# Side-chain substitutions in a nanobody against a Spongiactinospora monooxygenase

The target was antibiotic biosynthesis monooxygenase from Spongiactinospora.

Target sequence: MVTGRIRVLLWYRVPPEAEATLTSGYHAIAEAIAGTPGLLSTELWSYPGDPGAFAVTSEWASREEFERWERSPGHRPATAPLRPYYDPERSVEVIEIASASAGGPAARARTTAG

Starting nanobody binder, numbered sequentially along the chain: EVQLVESGGRLVRTGGSLRLSCAASGFTSRNYAMGWFRQAPGKEREVVAAIRLSDGRTWHADFVKGRFTISRDNAKNTVYLQMNSLKPEDTAVYYCAADLFMMSLEDKDYWGQGTQVTVSS

All structures and changes in binding described here were computed, not measured.

## 1. Leu105 to Gln, Glu106 to Asp

The first mutant altered two binder CDR3 residues whose contacts were unknown, because the starting design could not be placed reliably on the target. It was predicted to bind worse. Its own placement was also uncertain, leaving the loss unexplained.

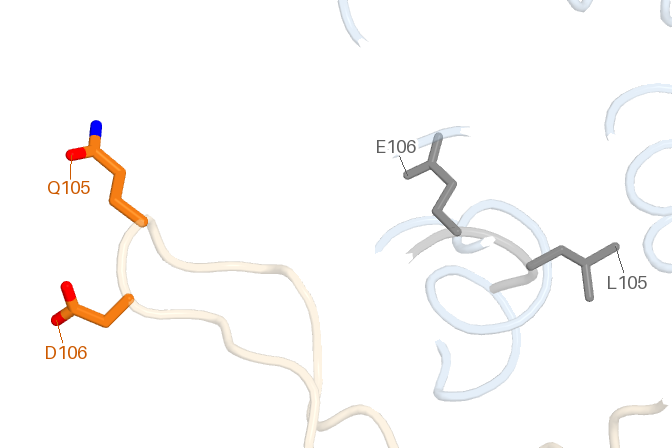
Leu105 to Gln and Glu106 to Asp, with the old binder laid onto the new pose, old side chains gray and new ones orange; target residues, blue elsewhere, were too distant to draw. These views use one predicted model apiece and draw its polar contacts as dashes; the description keeps to bonds found in a majority of the models.

## 2. Leu100 to Ile

Leu100, in CDR3 and without known partners, became its isomer isoleucine. The predicted complex was about as tight as before, perhaps because size and hydrophobicity were preserved. The substitution was not kept.

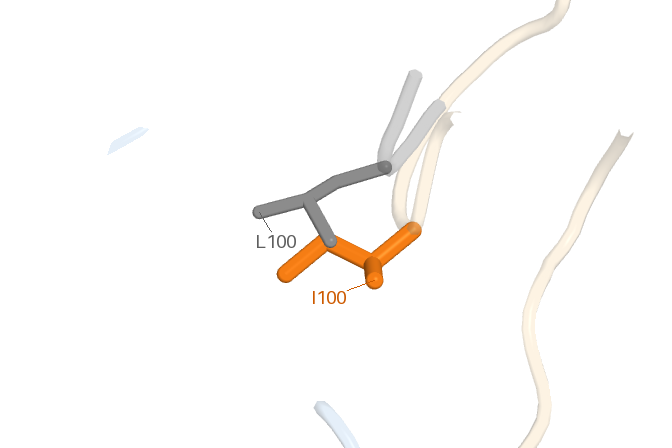
Leu100 to Ile, with no target residue near enough to draw.

## 3. Asn31 to Leu, Ser54 to Lys, Asp107 to Phe

One polar residue changed in each CDR, none with established contacts. The mutant was expected to bind less strongly than the working design. No dependable binding mode emerged to show which substitution mattered.

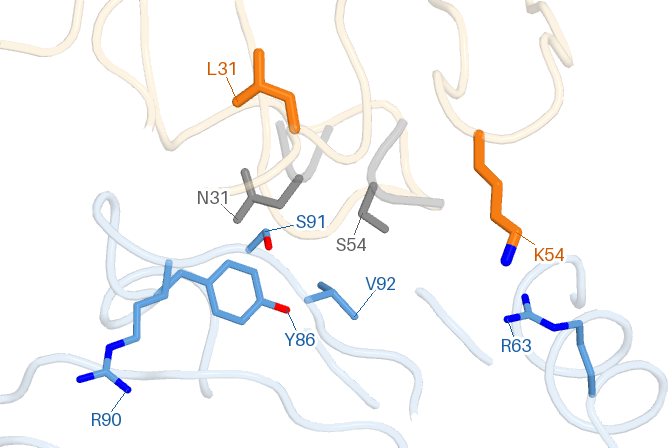
Asn31 to Leu and Ser54 to Lys, with target Arg63, Tyr86, Arg90, Ser91 and Val92.

## 4. Met102 to Asn

Met102 in CDR3, its surroundings unresolved, became a shorter, polar asparagine. Predicted binding was judged worse. Losing hydrophobic surface may have been costly, though no reliable contacts confirmed this.

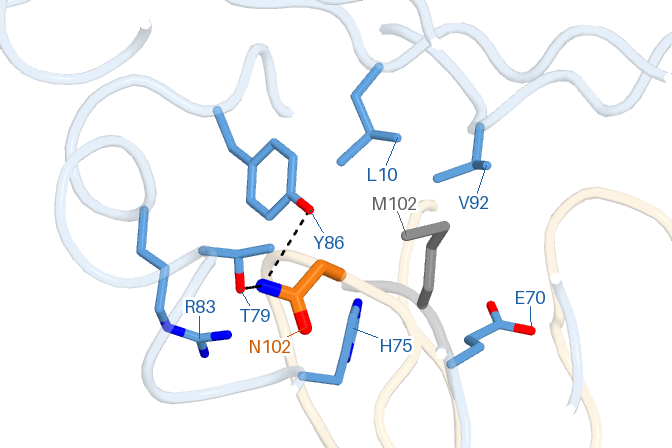
Met102 to Asn, with target residues including Leu10, Glu70, His75 and Val92.

## 5. Arg52 to Ile, Phe101 to Tyr

This mutant removed a positive charge from CDR2 and added a hydroxyl in CDR3, at positions with no known partners. The interface was predicted to bind worse. Its geometry remained too uncertain to suggest why.

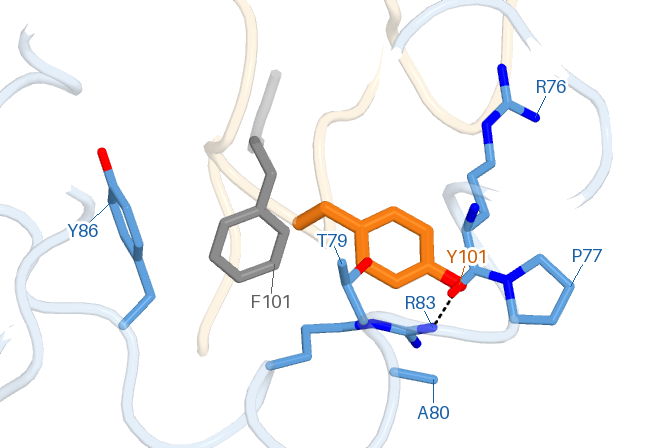
Phe101 to Tyr, with target residues including Arg76, Arg83 and Tyr86.

## 6. Asn31 to Ile, Asp55 to Asn, Arg57 to Asn

CDR1 gained a hydrophobic residue and CDR2 lost two opposite charges, again with the original contacts unknown. The modelled complex was likely no different in strength, and its arrangement was still unsettled. The starting sequence remained the working design.

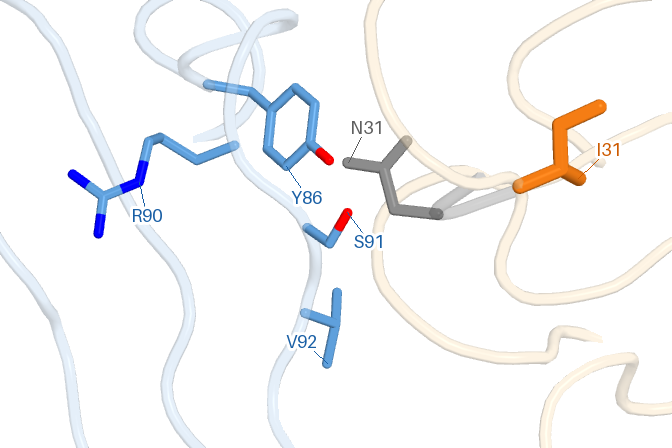
Asn31 to Ile, with target Tyr86, Arg90, Ser91 and Val92.

## 7. Ser29 to Phe

Ser29 in CDR1, with no established partner, became a bulky aromatic residue. The mutant was predicted to bind more strongly and became the working design.

The binder could now be placed with confidence, yet Phe29 made no consistent contact with the target. It may have helped indirectly by shaping CDR1, but the contacts did not explain the gain.

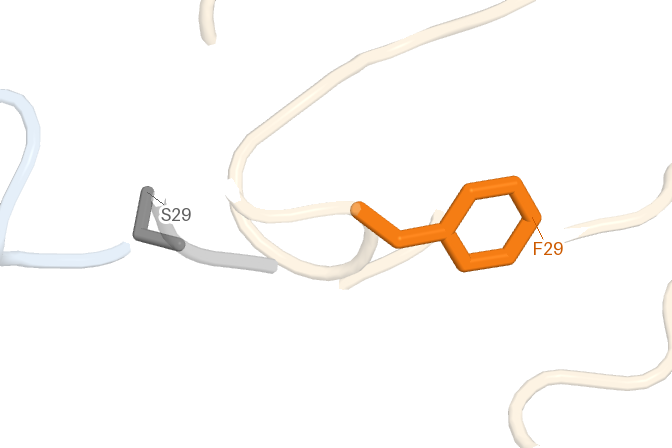
Ser29 to Phe, with the old binder laid onto the new pose and no target residue close enough to draw.

## 8. Asp99 to Met, Ser104 to Ala, Leu105 to Trp

In CDR3, Asp99 had formed salt bridges with target Arg76 and Arg83. Ser104 had grazed target Glu70, His75 and Arg76, while Leu105 had rested against target Arg71.

Computed binding was judged far worse, and the binder lost its defined placement. Removing an acid from beside the arginines was a plausible cause, though the other substitutions, especially the bulky tryptophan, could have contributed.

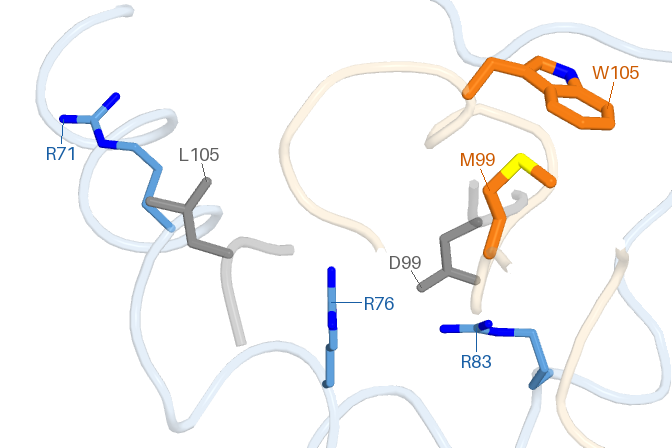
Asp99 to Met and Leu105 to Trp, with target Arg71, Arg76 and Arg83.

## 9. Glu106 to Lys

This substitution reversed the charge of a CDR3 residue that had lain against target Pro73. The mutant was predicted to bind far worse and could not be positioned reliably. The proline contact hardly explained so large a loss; a positive charge may have been unwelcome near this arginine-rich surface.

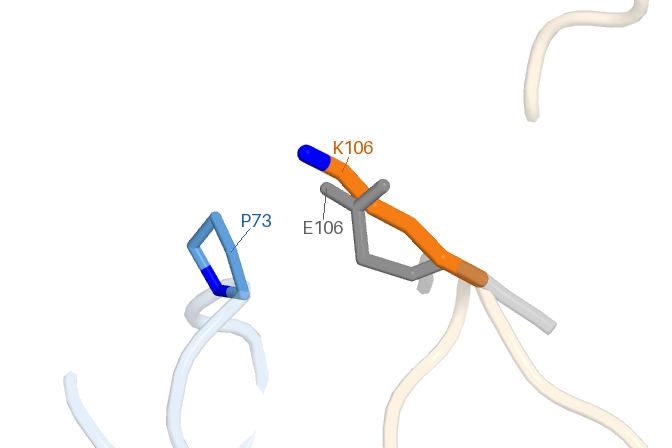
Glu106 to Lys beside target Pro73, with the mutant laid onto the earlier pose.

## 10. Arg52 to Asn, Leu100 to Tyr

Arg52 in CDR2 had formed salt bridges with target Glu67 and Glu70, despite the like charge of target Arg63 nearby. Leu100 in CDR3 had leaned on target Tyr86.

The predicted complex was far looser, with no trustworthy geometry. Both mutants lacking Arg52 fared poorly, suggesting that its salt bridges mattered, although neither changed it alone.

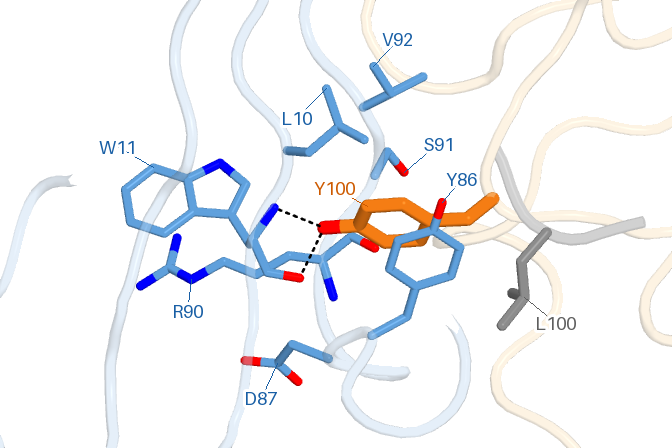
Leu100 to Tyr, with target residues including Leu10, Trp11, Tyr86 and Asp87.

## 11. Asn31 to Ile, Arg57 to Ala, Asp107 to Gly

Asn31 in CDR1 had hydrogen-bonded to target Ser91 and the Pro88 backbone. Arg57 in CDR2 had paired with target Glu67, close to Arg63, and Asp107 in CDR3 had brushed target Arg76.

The mutant was expected to bind less strongly, and its placement became uncertain. Lost polar contacts or a more flexible, glycine-bearing CDR3 could have been responsible.

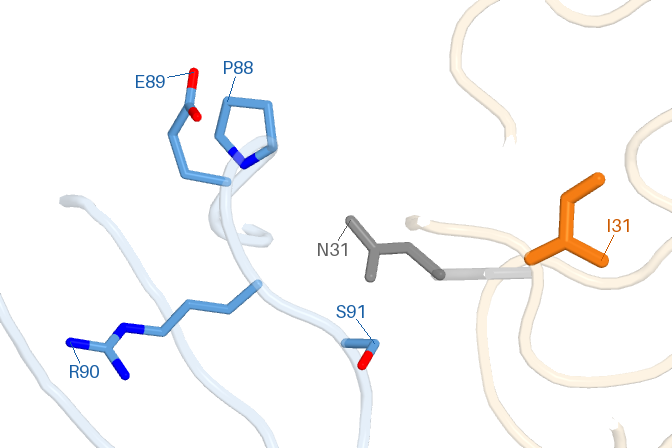
Asn31 to Ile, with target Pro88, Glu89, Arg90 and Ser91.

## 12. Asp109 to Glu

Asp109 in CDR3 had formed salt bridges with target Arg76 and Arg83; glutamate kept the charge but added a methylene group. Predicted binding was judged worse.

Glu109 lost those bridges and only skimmed Arg76. New contacts from binder Ser54 to the target Val92 backbone, and from binder Phe101 to target Arg83, apparently did not compensate. The site seemed to need aspartate's geometry as well as its charge.

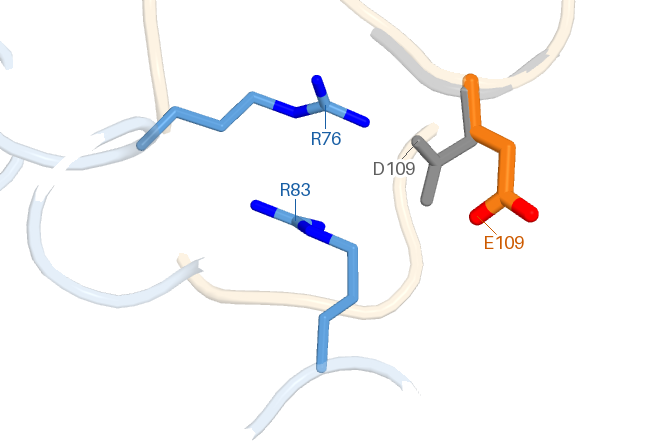
Asp109 to Glu, with target Arg76 and Arg83.

## 13. Asn31 to Leu, Met102 to Phe

Asn31 had hydrogen-bonded to the target loop at Pro88 and Ser91, while Met102 had nestled among target Leu10, Phe66, Trp69, Glu70 and His75. The interface was predicted to bind better, and both substitutions were carried forward.

Leu31 traded hydrogen bonds for packing against target Arg90 and Ser91. Phe102 kept most of methionine's neighbours, losing Trp69 and gaining target Val92, which binder Arg52 no longer packed against. The backbone of binder Asp107 gained a hydrogen bond to target Arg76. A rigid ring may have filled the largely hydrophobic pocket better, consistent with asparagine's poor showing there, but neither substitution was tested alone.

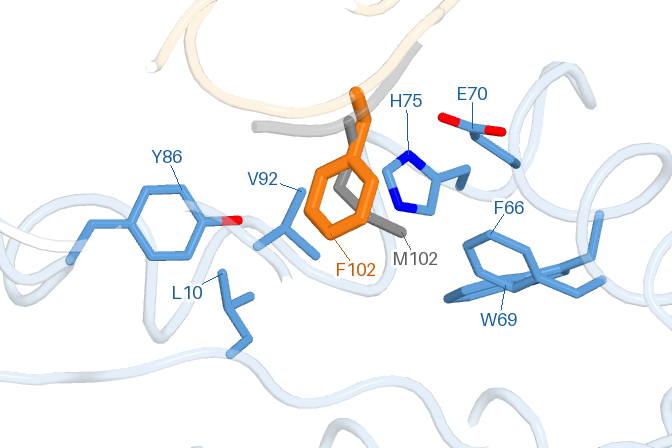
Met102 to Phe, with target Leu10, Phe66, Trp69, Glu70, His75, Tyr86 and Val92.

## 14. Asp55 to Glu, Phe102 to His, Lys108 to Glu

Asp55 in CDR2 had lightly touched target Arg63 and Val94. In CDR3, Phe102 had occupied the pocket around target Leu10, and Lys108 had just reached target Arg76.

The modelled complex was likely far looser, and no clear binding mode survived. Polar histidine may have suited the pocket poorly, like asparagine earlier, although the accompanying substitutions prevented a firm assignment.

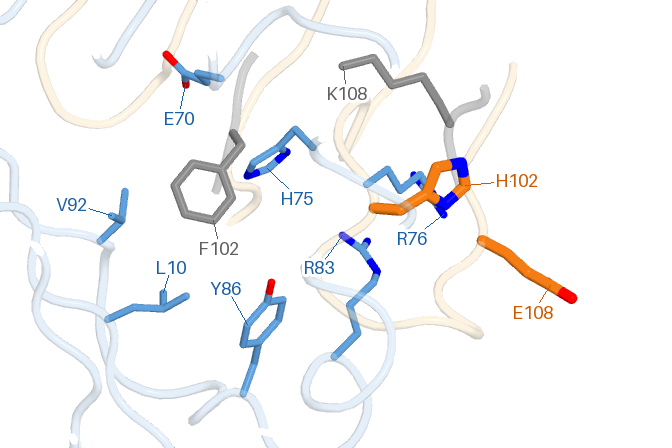
Phe102 to His and Lys108 to Glu, laid onto the earlier pose, with target residues including Leu10, Glu70, His75 and Arg76.

## 15. Leu100 to Ile, Phe101 to Gln

In CDR3, Leu100 had contacted target Tyr86, and Phe101 had lain across target Leu10, Tyr86, Arg90, Ser91 and Val92. The mutant was predicted to bind more strongly and became the working design.

Ile100 still met Tyr86. Gln101 retained most of the ring's packing and added hydrogen bonds to the backbone of target Arg90 and Val92. Binder Asp107 exchanged its backbone hydrogen bond to target Arg76 for packing.

An amide can both donate and accept hydrogen bonds, which probably suited this loop's available backbone. Ile100 alone had been neutral, pointing toward Gln101, though that comparison involved an earlier design.

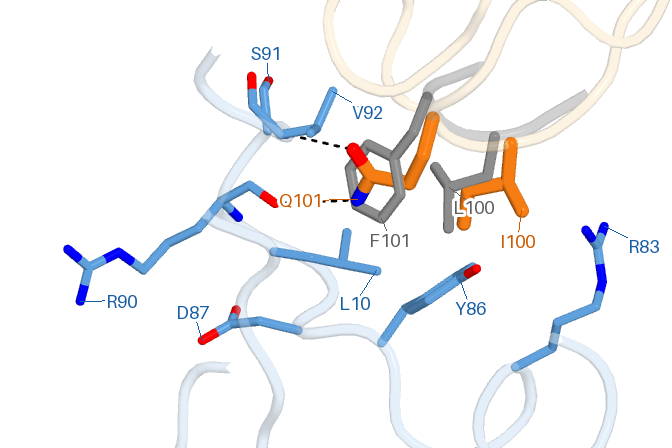
Leu100 to Ile and Phe101 to Gln, with target residues including Leu10, Tyr86, Arg90, Ser91 and Val92.

## 16. Arg57 to Ser, Glu106 to Asp, Asp109 to Glu

Arg57 had formed a salt bridge with target Glu67 while pressing against the like-charged target Arg63. Glu106 had rested on target Pro73, and Asp109 had paired with target Arg76 and Arg83.

Computed binding was judged far worse, and the new contacts could not be established. Glu109 was the likeliest culprit, having weakened predicted binding on its own.

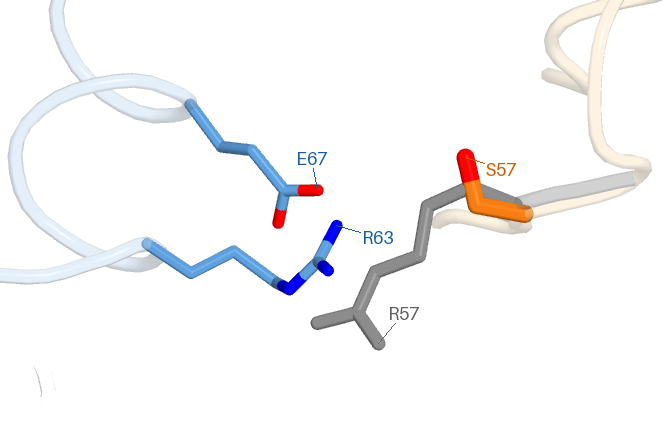
Arg57 to Ser, laid onto the earlier pose, with target Arg63 and Glu67.

## 17. Arg57 to Ser, Glu106 to Asp, Lys108 to Tyr

Arg57 had sat against target Arg63 and Glu67, Glu106 against target Pro73, and Lys108 at the fringe of target Arg76. The complex was predicted to be tighter, and all three substitutions were kept.

Ser57, Asp106 and Tyr108 made only glancing contact with those same partners. Binder Asp55 gained a salt bridge with target Arg63, while binder Asp107 lost its packing against target Arg76. Removing Arg57 may have relieved repulsion and freed Arg63 to pair with Asp55, and removing Lys108 may have eased repulsion near Arg76. The previous mutant shared Ser57 and Asp106, so the contrast lay in keeping Asp109, adding Tyr108, or both.

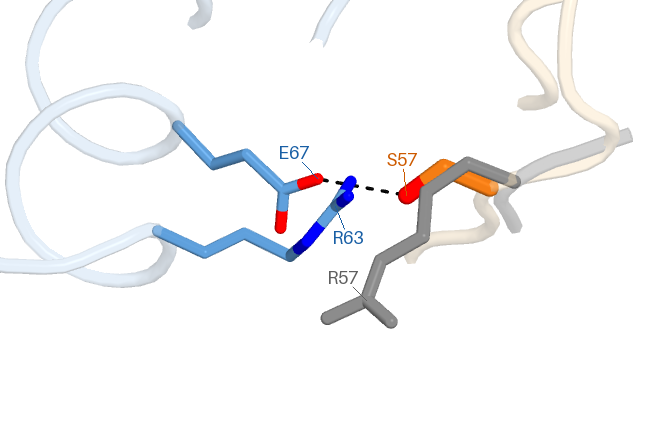
Arg57 to Ser, with target Arg63 and Glu67.

## The resulting design and what the target favored

The best design carried Phe29, Leu31, Ser57, Ile100, Gln101, Phe102, Asp106 and Tyr108. It was predicted to bind far better than the start, through a confidently modelled interface.

Final sequence: EVQLVESGGRLVRTGGSLRLSCAASGFTFRLYAMGWFRQAPGKEREVVAAIRLSDGSTWHADFVKGRFTISRDNAKNTVYLQMNSLKPEDTAVYYCAADIQFMSLDDYDYWGQGTQVTVSS

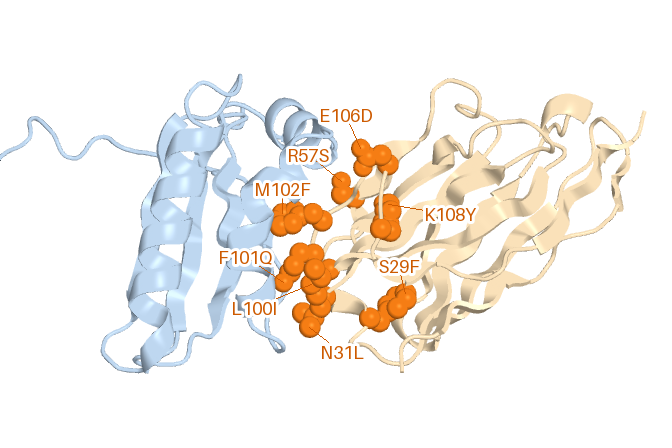
The whole final complex, with the target pale blue, the binder pale orange and side chains that differ from the start as orange spheres.

The predictions favored a CDR3 that combined packing with backbone recognition: a hydrophobic ring at 102 among target Leu10, Phe66, His75 and Val92, an amide at 101 bonding to the target's Arg90 and Val92 backbone, and an aliphatic residue at 100 against target Tyr86. In CDR1, Leu31 covered the same target loop, while Phe29 helped without steady contact.

Around this core, they favored complementary charges. Binder Asp99 and Asp109 paired with the target's helical Arg76 and Arg83, joined at Arg76 by binder Asp107. In CDR2, Arg52 paired with target Glu67 and Glu70, and Asp55 with target Arg63, with a small, neutral residue at binder position 57.

The predictions argued against asparagine at 102, lysine at 106 and even the conservative glutamate at 109. Less directly, combined substitutions warned against histidine at 102 and against removing the charges of Arg52 or Asp99.